The target is ribosome hibernation promoting factor from Desulfurobacteriaceae, a member of a protein family that helps bacteria keep idle ribosomes dormant. The starting binder, a three-helix protein of 68 residues, rests on a largely hydrophobic patch of the target's strands and adjoining loops. All structures and binding changes described here are computed predictions, not laboratory measurements.

Target sequence: MAQLKLNLIGHGIDLTGAIKQTLEEKFKRLEKYLGDDERREVFADVIVNKEKYRSSVEIIIYNVFDHTLRIKKETDDLYTAVDYVVDAAEKQLRRLKDKVKTASKKEAQRTKRQITLVEEEVVEKPIEIVEVEPELYKPITVEDAVLKLLGSKREFVVFCNAETGNAAVVYKRKDGNIGLIEMPSCR

Starting binder: SDEAEILRRRLESIAEYVERNFGPDSPLMQLVSLAFDFLGRADDDDDDGADSAQELINIIKFFIAQQQ

Predicted complex (target, then binder):
């Protein structure tokens, strides 16, 4: 695996040893998506900006799969922003690696599979990535969302409520009735 | 199990964040409560509860980011 070299930059926060260690551990997980050349060093800048009510985390990964990848997330919690950036970076790195792999051979696929396979069968269900945006972009009524819920094995349904313009969740309550949680705007 | 405990710790961290930044009566806090309910079902040998909790955690994170 290529080595990820992080340069950590803090604004409005002192990056203490504990914070640096946490950031390095979280971003080190990206190394498995940077390619198989273990002599290659991939440089990235991680920029943390912490204000009283807002934290932002940005990563810039240079020269990976012929791109420079820049991802920035902003929340009120530093480590939530870090998790969002790591998840987004992983997704984009896999997408870019797959583009390169379209031209590459089966050998790269075999090597990746061997590296990621657990020797013992661990009952780990694949984490399903919930594609929330498609349901939020095409509003449906609460009635339609309930039909989706009852017609599937899902525990809840996330949707944009066509009647209110709000994002919403329907779920089965313990008393057998349907619960509805509405959030602000679908956008 | 170890996986359910990891999810519980994540959810507790998210709950603290949501309460602090959006309030204990916010819709996001209601979603957090629902995720705890799903995680409680995992204690009854229902693996679907843990999967539902993880899925809802990801959705909560998405809405946190969207509302900022």

The first candidate is Leu34→Met/Ile60→Thr. In binder helix 2, Leu34 rests on target Tyr171, while Ile60 in helix 3 has no steady partner. With this pair, the binder ends up binding worse in the prediction. Met34 also reaches target Phe156, but the binder shifts and loses other contacts, including that of Leu31 with target Ile181. Compact leucine may fit better, though the polar threonine could share the blame.

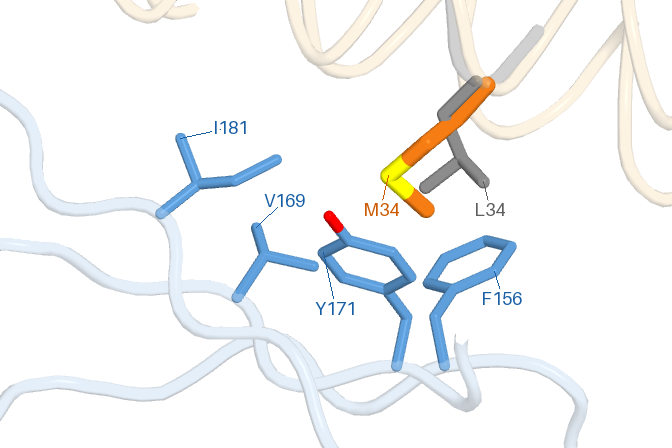
Leu34→Met, with the old side chain gray, the new one orange, and target Phe156, Val169, Tyr171 and Ile181 blue. In every panel, a dashed line is a polar contact in that particular model; the text counts only contacts that most of the models share.

Gln30→Leu/Phe38→Tyr changes a glutamine lying against target Ile181 and a ring lying against target Glu155 and Phe156. The modeled complex suggests that binding is about unchanged, so the starting design remains the running best. Both positions keep their partners in a shifted pose, and Tyr38 adds a hydrogen bond to the target's Glu155 backbone. Such a bond may merely repay the cost of displacing water.

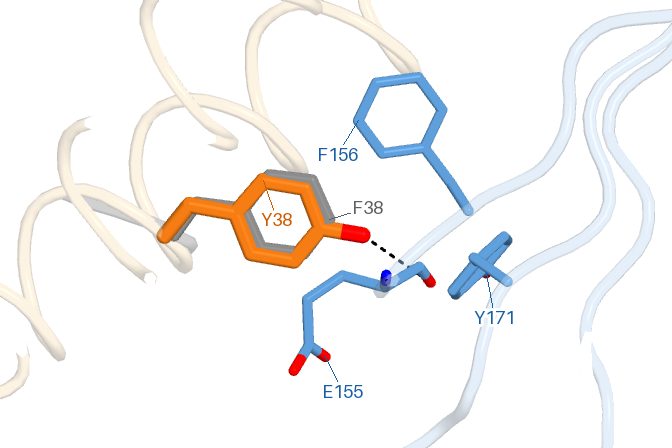
Phe38→Tyr beside target Glu155, Phe156 and Tyr171.

Glu55→Tyr/Leu56→Asn replaces two helix 3 residues that both touch target Phe156. This is predicted to make binding much weaker. The binder cannot be placed reliably, so its new contacts are unknown. Polar asparagine is plausibly a poor substitute for leucine against an aromatic ring.

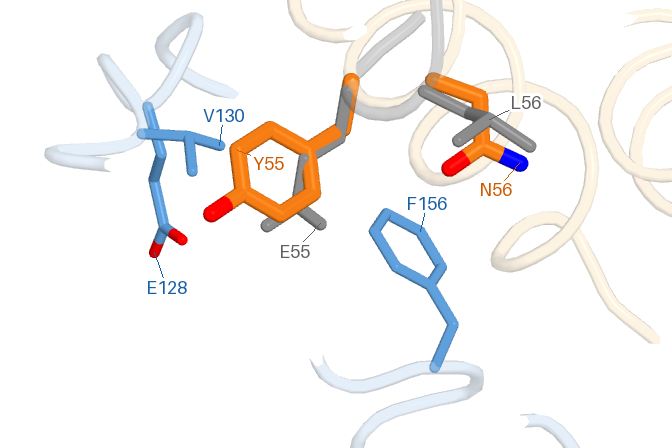
Glu55→Tyr/Leu56→Asn near target Glu128, Val130 and Phe156.

In Phe62→Tyr/Phe63→Ile, the first original ring contacts target Val132 and Glu133, and the second target Ala167 and Met183. The pair likely disfavors complex formation, by the prediction. No dependable arrangement emerges, but isoleucine may fail to fill the space that Phe63 occupies.

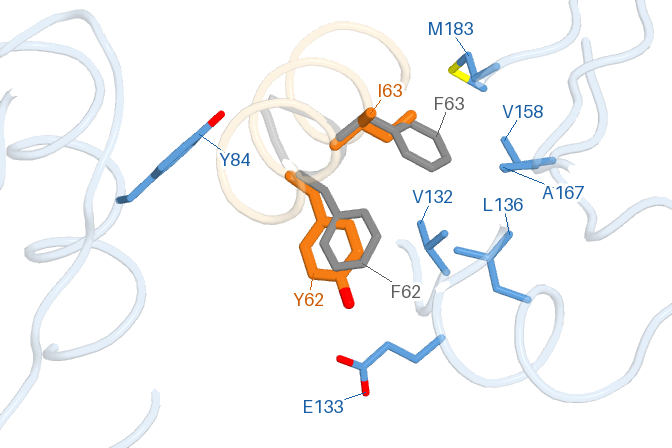
Phe62→Tyr/Phe63→Ile among target Val132, Glu133, Val158, Ala167 and Met183.

Asp48→Thr/Phe63→Pro alters that same Phe63 along with an aspartate lacking steady target contact. In this binder, the replacements sharply reduce predicted binding and leave its placement uncertain. Proline removes both the ring and a backbone hydrogen-bond donor, probably disrupting helix 3.

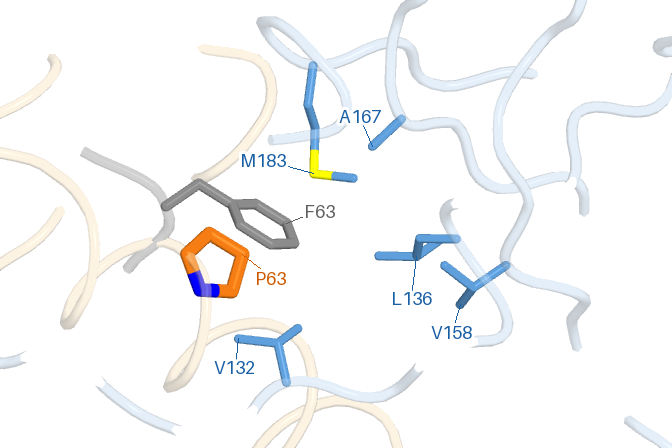
Phe63→Pro with target Val132, Leu136, Val158, Ala167 and Met183.

Asp47→Val/Leu56→Ile changes a loop residue with no regular partner and the leucine against target Phe156. According to the prediction, this makes the binder worse at holding the target. There is no trustworthy geometry to inspect, but branching near the backbone may make isoleucine less suited to this helical position.

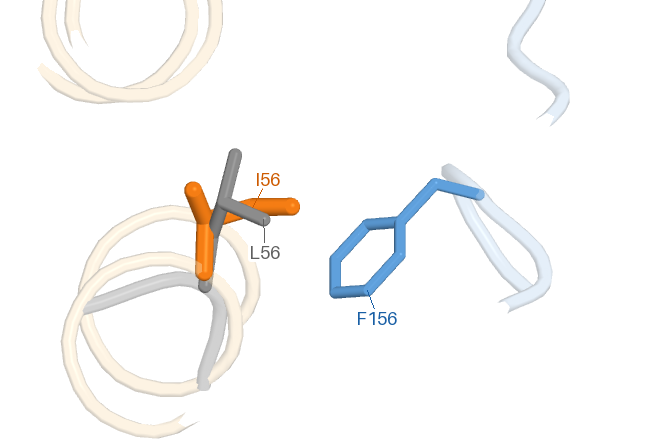
Leu56→Ile next to target Phe156.

Pro27→Gly/Leu31→Arg concerns a proline touching target Glu182 and Met183 and a leucine nestled among target Val169, Ile181 and Met183. As for this candidate, it ends up with far worse computed binding. Its position is unresolved. A charge in a hydrophobic patch is probably costly, and glycine offers no side chain for packing.

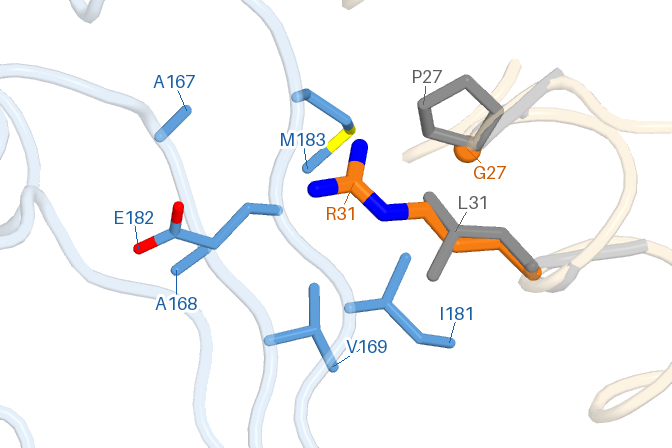
Pro27→Gly/Leu31→Arg facing target Val169, Ile181, Glu182 and Met183.

Ser52→Pro/Asn58→Asp replaces a serine against target Glu155 and an asparagine grazing target Ile127. The modeled complex suggests that the pair tightens binding, and it becomes the running best. Pro52 keeps the serine's partner, Asp58 meets target Val132, and a shift brings binder Phe62 onto target Pro134. Proline is generally easier to accommodate near a helix's start and may steady this one, though either replacement could be responsible.

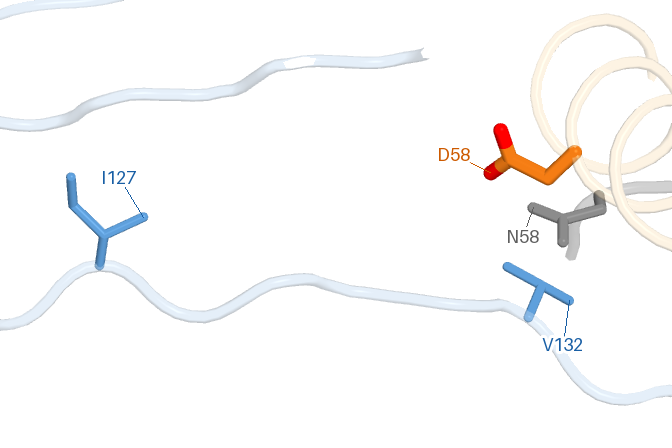
Asn58→Asp alongside target Ile127 and Val132.

Ser13→Thr/Phe38→Gln changes a helix 1 serine without steady contact and the ring on target Glu155 and Phe156. It makes modeled binding much weaker. Thr13 finds no partner, Gln38 only brushes target Glu155, and binder Pro52 and Asp58 lose their contacts. Since tyrosine appears tolerated at position 38, the missing aromatic ring is the likely cause.

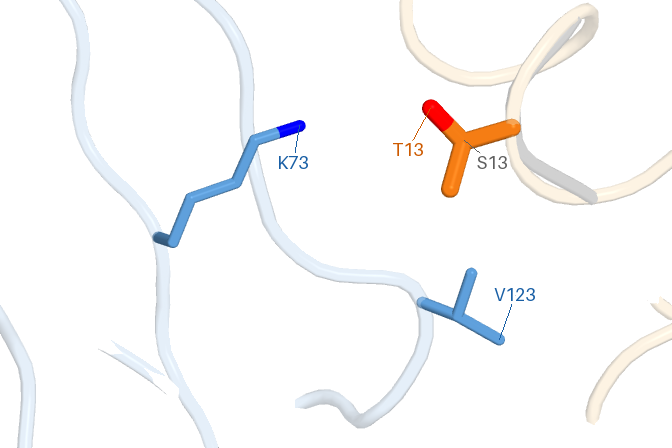
Ser13→Thr with target Lys73 and Val123.

Phe38→Arg/Pro52→Lys puts positive charges at two positions that touch target Glu155. The prediction is that this strongly disfavors complex formation, and it yields no reliable pose. Attraction to the glutamate apparently cannot make up for losing the ring and the proline.

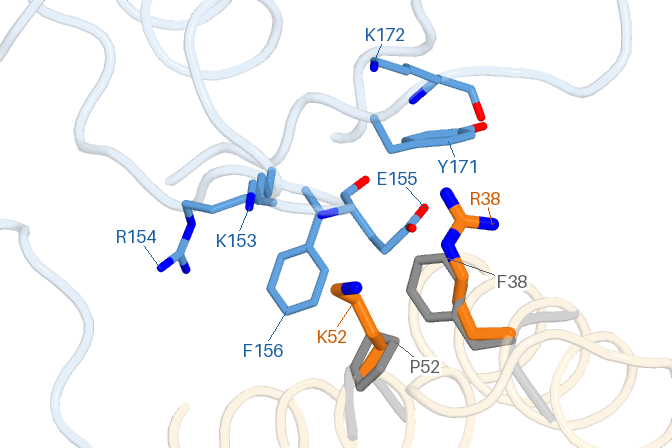
Phe38→Arg/Pro52→Lys near target Arg154, Glu155, Phe156 and Tyr171.

Gln30→Arg/Lys61→Ala replaces the glutamine on target Ile181 and a lysine with no lasting contact. In this binder, the pair boosts predicted binding and is carried forward. Arg30 stays on target Ile181, and Ala61 meets target Asp45. As the pose shifts, binder Phe62 leaves target Glu133 and Pro134, while helix 1 engages: its Arg9 forms a salt bridge with target Glu41 and lies on target Phe43, and its Arg10 hydrogen-bonds to target Asn7. Trimming the lysine may let these strands approach, although Arg30 could also contribute.

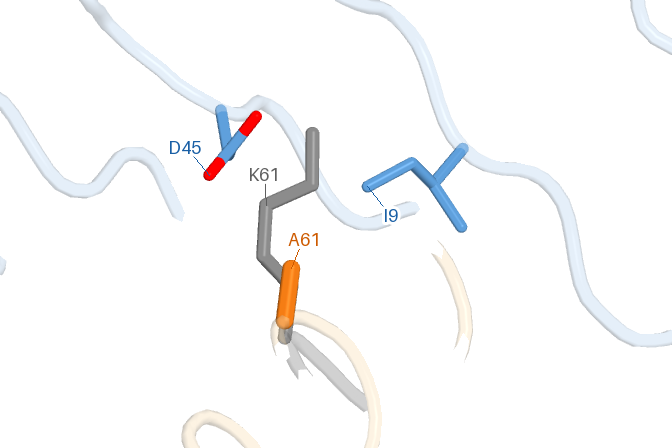
Lys61→Ala beside target Ile9 and Asp45.

Ser13→Ala/Asn21→Glu alters a serine that now touches target Tyr62 and an asparagine with no steady partner. The binder ends up binding worse than the running best in the model. Ala13 merely skims target Asn7, the new contacts of binder Arg9 and Arg10 disappear, and Arg10 moves near the like-charged target Arg70. Serine may help hold helix 1 in position.

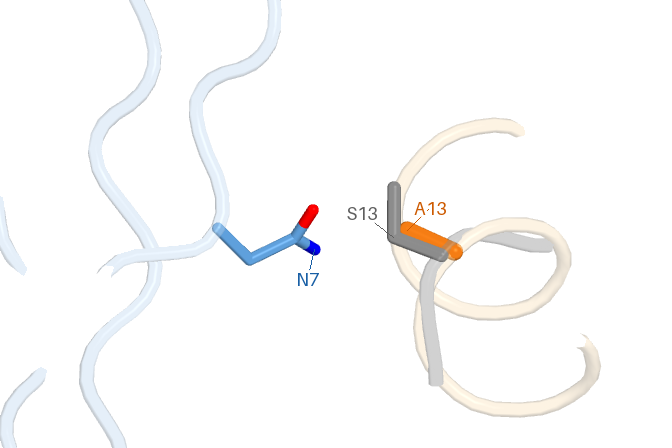
Ser13→Ala near target Asn7.

Next comes Ile64→Gln/Gln66→Trp. Binder Ile64 lies against target Ile60 and makes a backbone hydrogen bond to target Arg70, while Gln66 lightly touches target Asn49 and Arg187. The modeled complex suggests greatly loosened binding, with no clear placement. Lost hydrophobic packing at position 64, tryptophan's bulk at 66, or both could explain it.

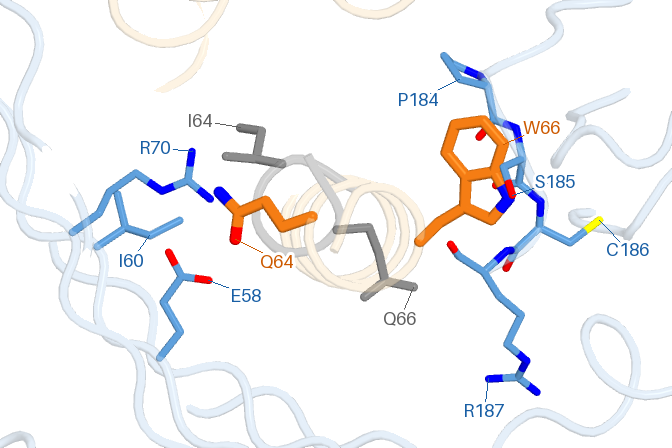
Ile64→Gln/Gln66→Trp among target Glu58, Ile60, Arg70, Cys186 and Arg187.

Arg30→Ser/Leu34→Phe changes the residues resting on target Ile181 and Tyr171, respectively. This makes computed binding far weaker. Both contacts persist and Phe34 adds target Phe156, but the binder shifts and its Arg9 and Arg10 change partners. As with methionine, a longer reach from position 34 may displace the binder, and shortening residue 30 may matter too.

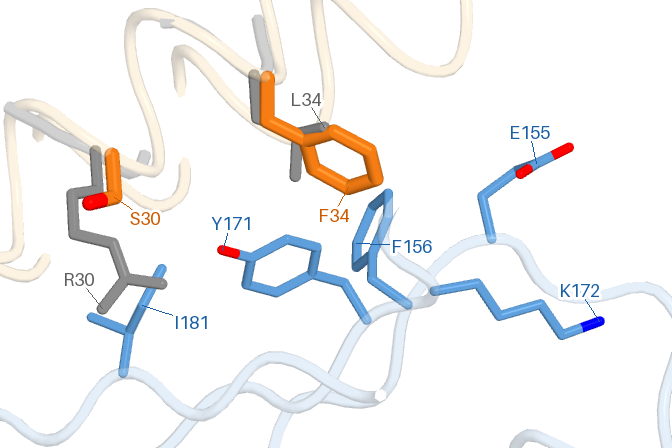
Arg30→Ser/Leu34→Phe with target Phe156, Tyr171 and Ile181.

Ser13→Asp/Glu55→Asp replaces the serine on target Tyr62 and a glutamate that now forms a salt bridge with target Arg154, touches target Phe156 and sits near target Glu133. The pair likely disfavors formation of the modeled complex. Asp13 has no steady contact, Asp55 retains only the phenylalanine, and binder Arg9 and Arg10 again lose their partners. Aspartate may be too short to preserve the bridge from position 55.

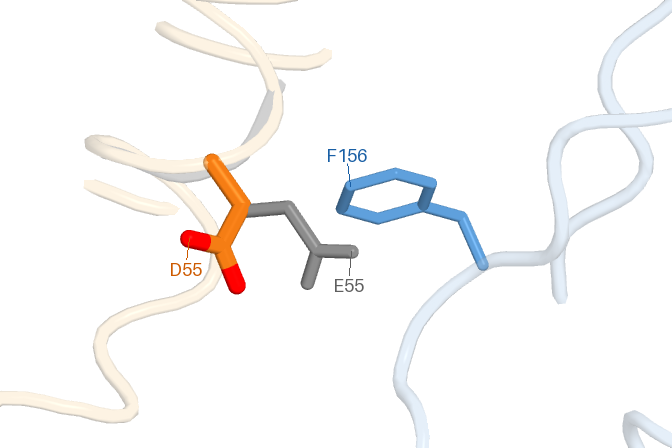
Glu55→Asp next to target Phe156.

Phe62→Ile/Gln66→Met changes a ring now lying on target His11 and the glutamine grazing target Asn49 and Arg187. In this binder, the replacements boost predicted binding and are kept. Ile62 contacts both Ile9 and His11 of the target, and Met66 settles against target Cys186 and Arg187. These nonpolar side chains plausibly fit the surface more closely, though their contributions cannot be separated.

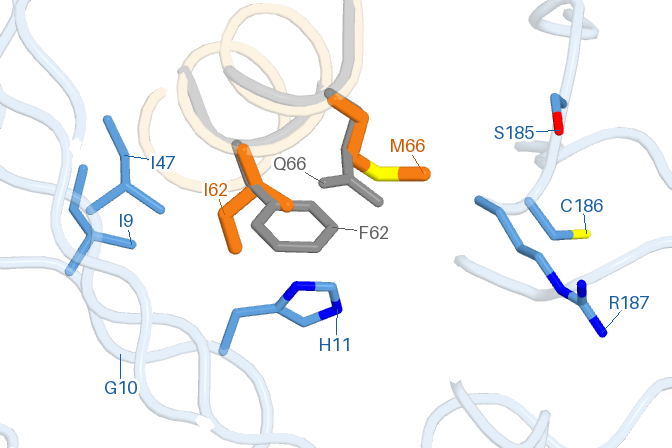
Phe62→Ile/Gln66→Met among target Ile9, His11, Ile47, Cys186 and Arg187.

The best design overall carries Gln30→Arg/Ser52→Pro/Asn58→Asp/Lys61→Ala/Phe62→Ile/Gln66→Met. It is predicted to bind far better than the start, with a confidently modeled interface.

Final binder: SDEAEILRRRLESIAEYVERNFGPDSPLMRLVSLAFDFLGRADDDDDDGADPAQELIDIIAIFIAMQQ

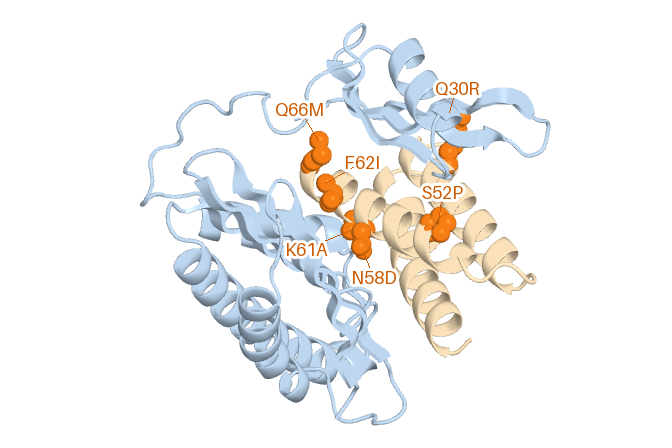
The final complex, with the target pale blue, the binder pale orange and the replaced side chains as orange spheres.

Against this target, the predictions favor a hydrophobic center: binder Pro27, Leu31 and Phe63 over the target patch of Val158, Val169, Ile181 and Met183, Leu34 on target Tyr171, and Leu56 and an aromatic residue 38 on target Phe156. On the target's other strands they favor a small Ala61 and aliphatic Ile62 and Ile64, with flexible Met66 reaching the target's tail. Around these, binder Arg9, Arg10, Arg41 and Glu55 pair with target Glu41, Asp45, Glu155 and Arg154, respectively. Binder Ser13 sits against target Tyr62, Arg30 hydrogen-bonds to the target's Leu180 backbone, and Pro52 and Asp58 touch target Glu155 and Ile9.

Because replacements come in pairs, preferences at single positions remain inferences. The predictions argue against polar or charged substitutes in the hydrophobic center, proline late in helix 3, methionine or phenylalanine at position 34, and changes that gain a local contact while pulling helix 1 from its partners.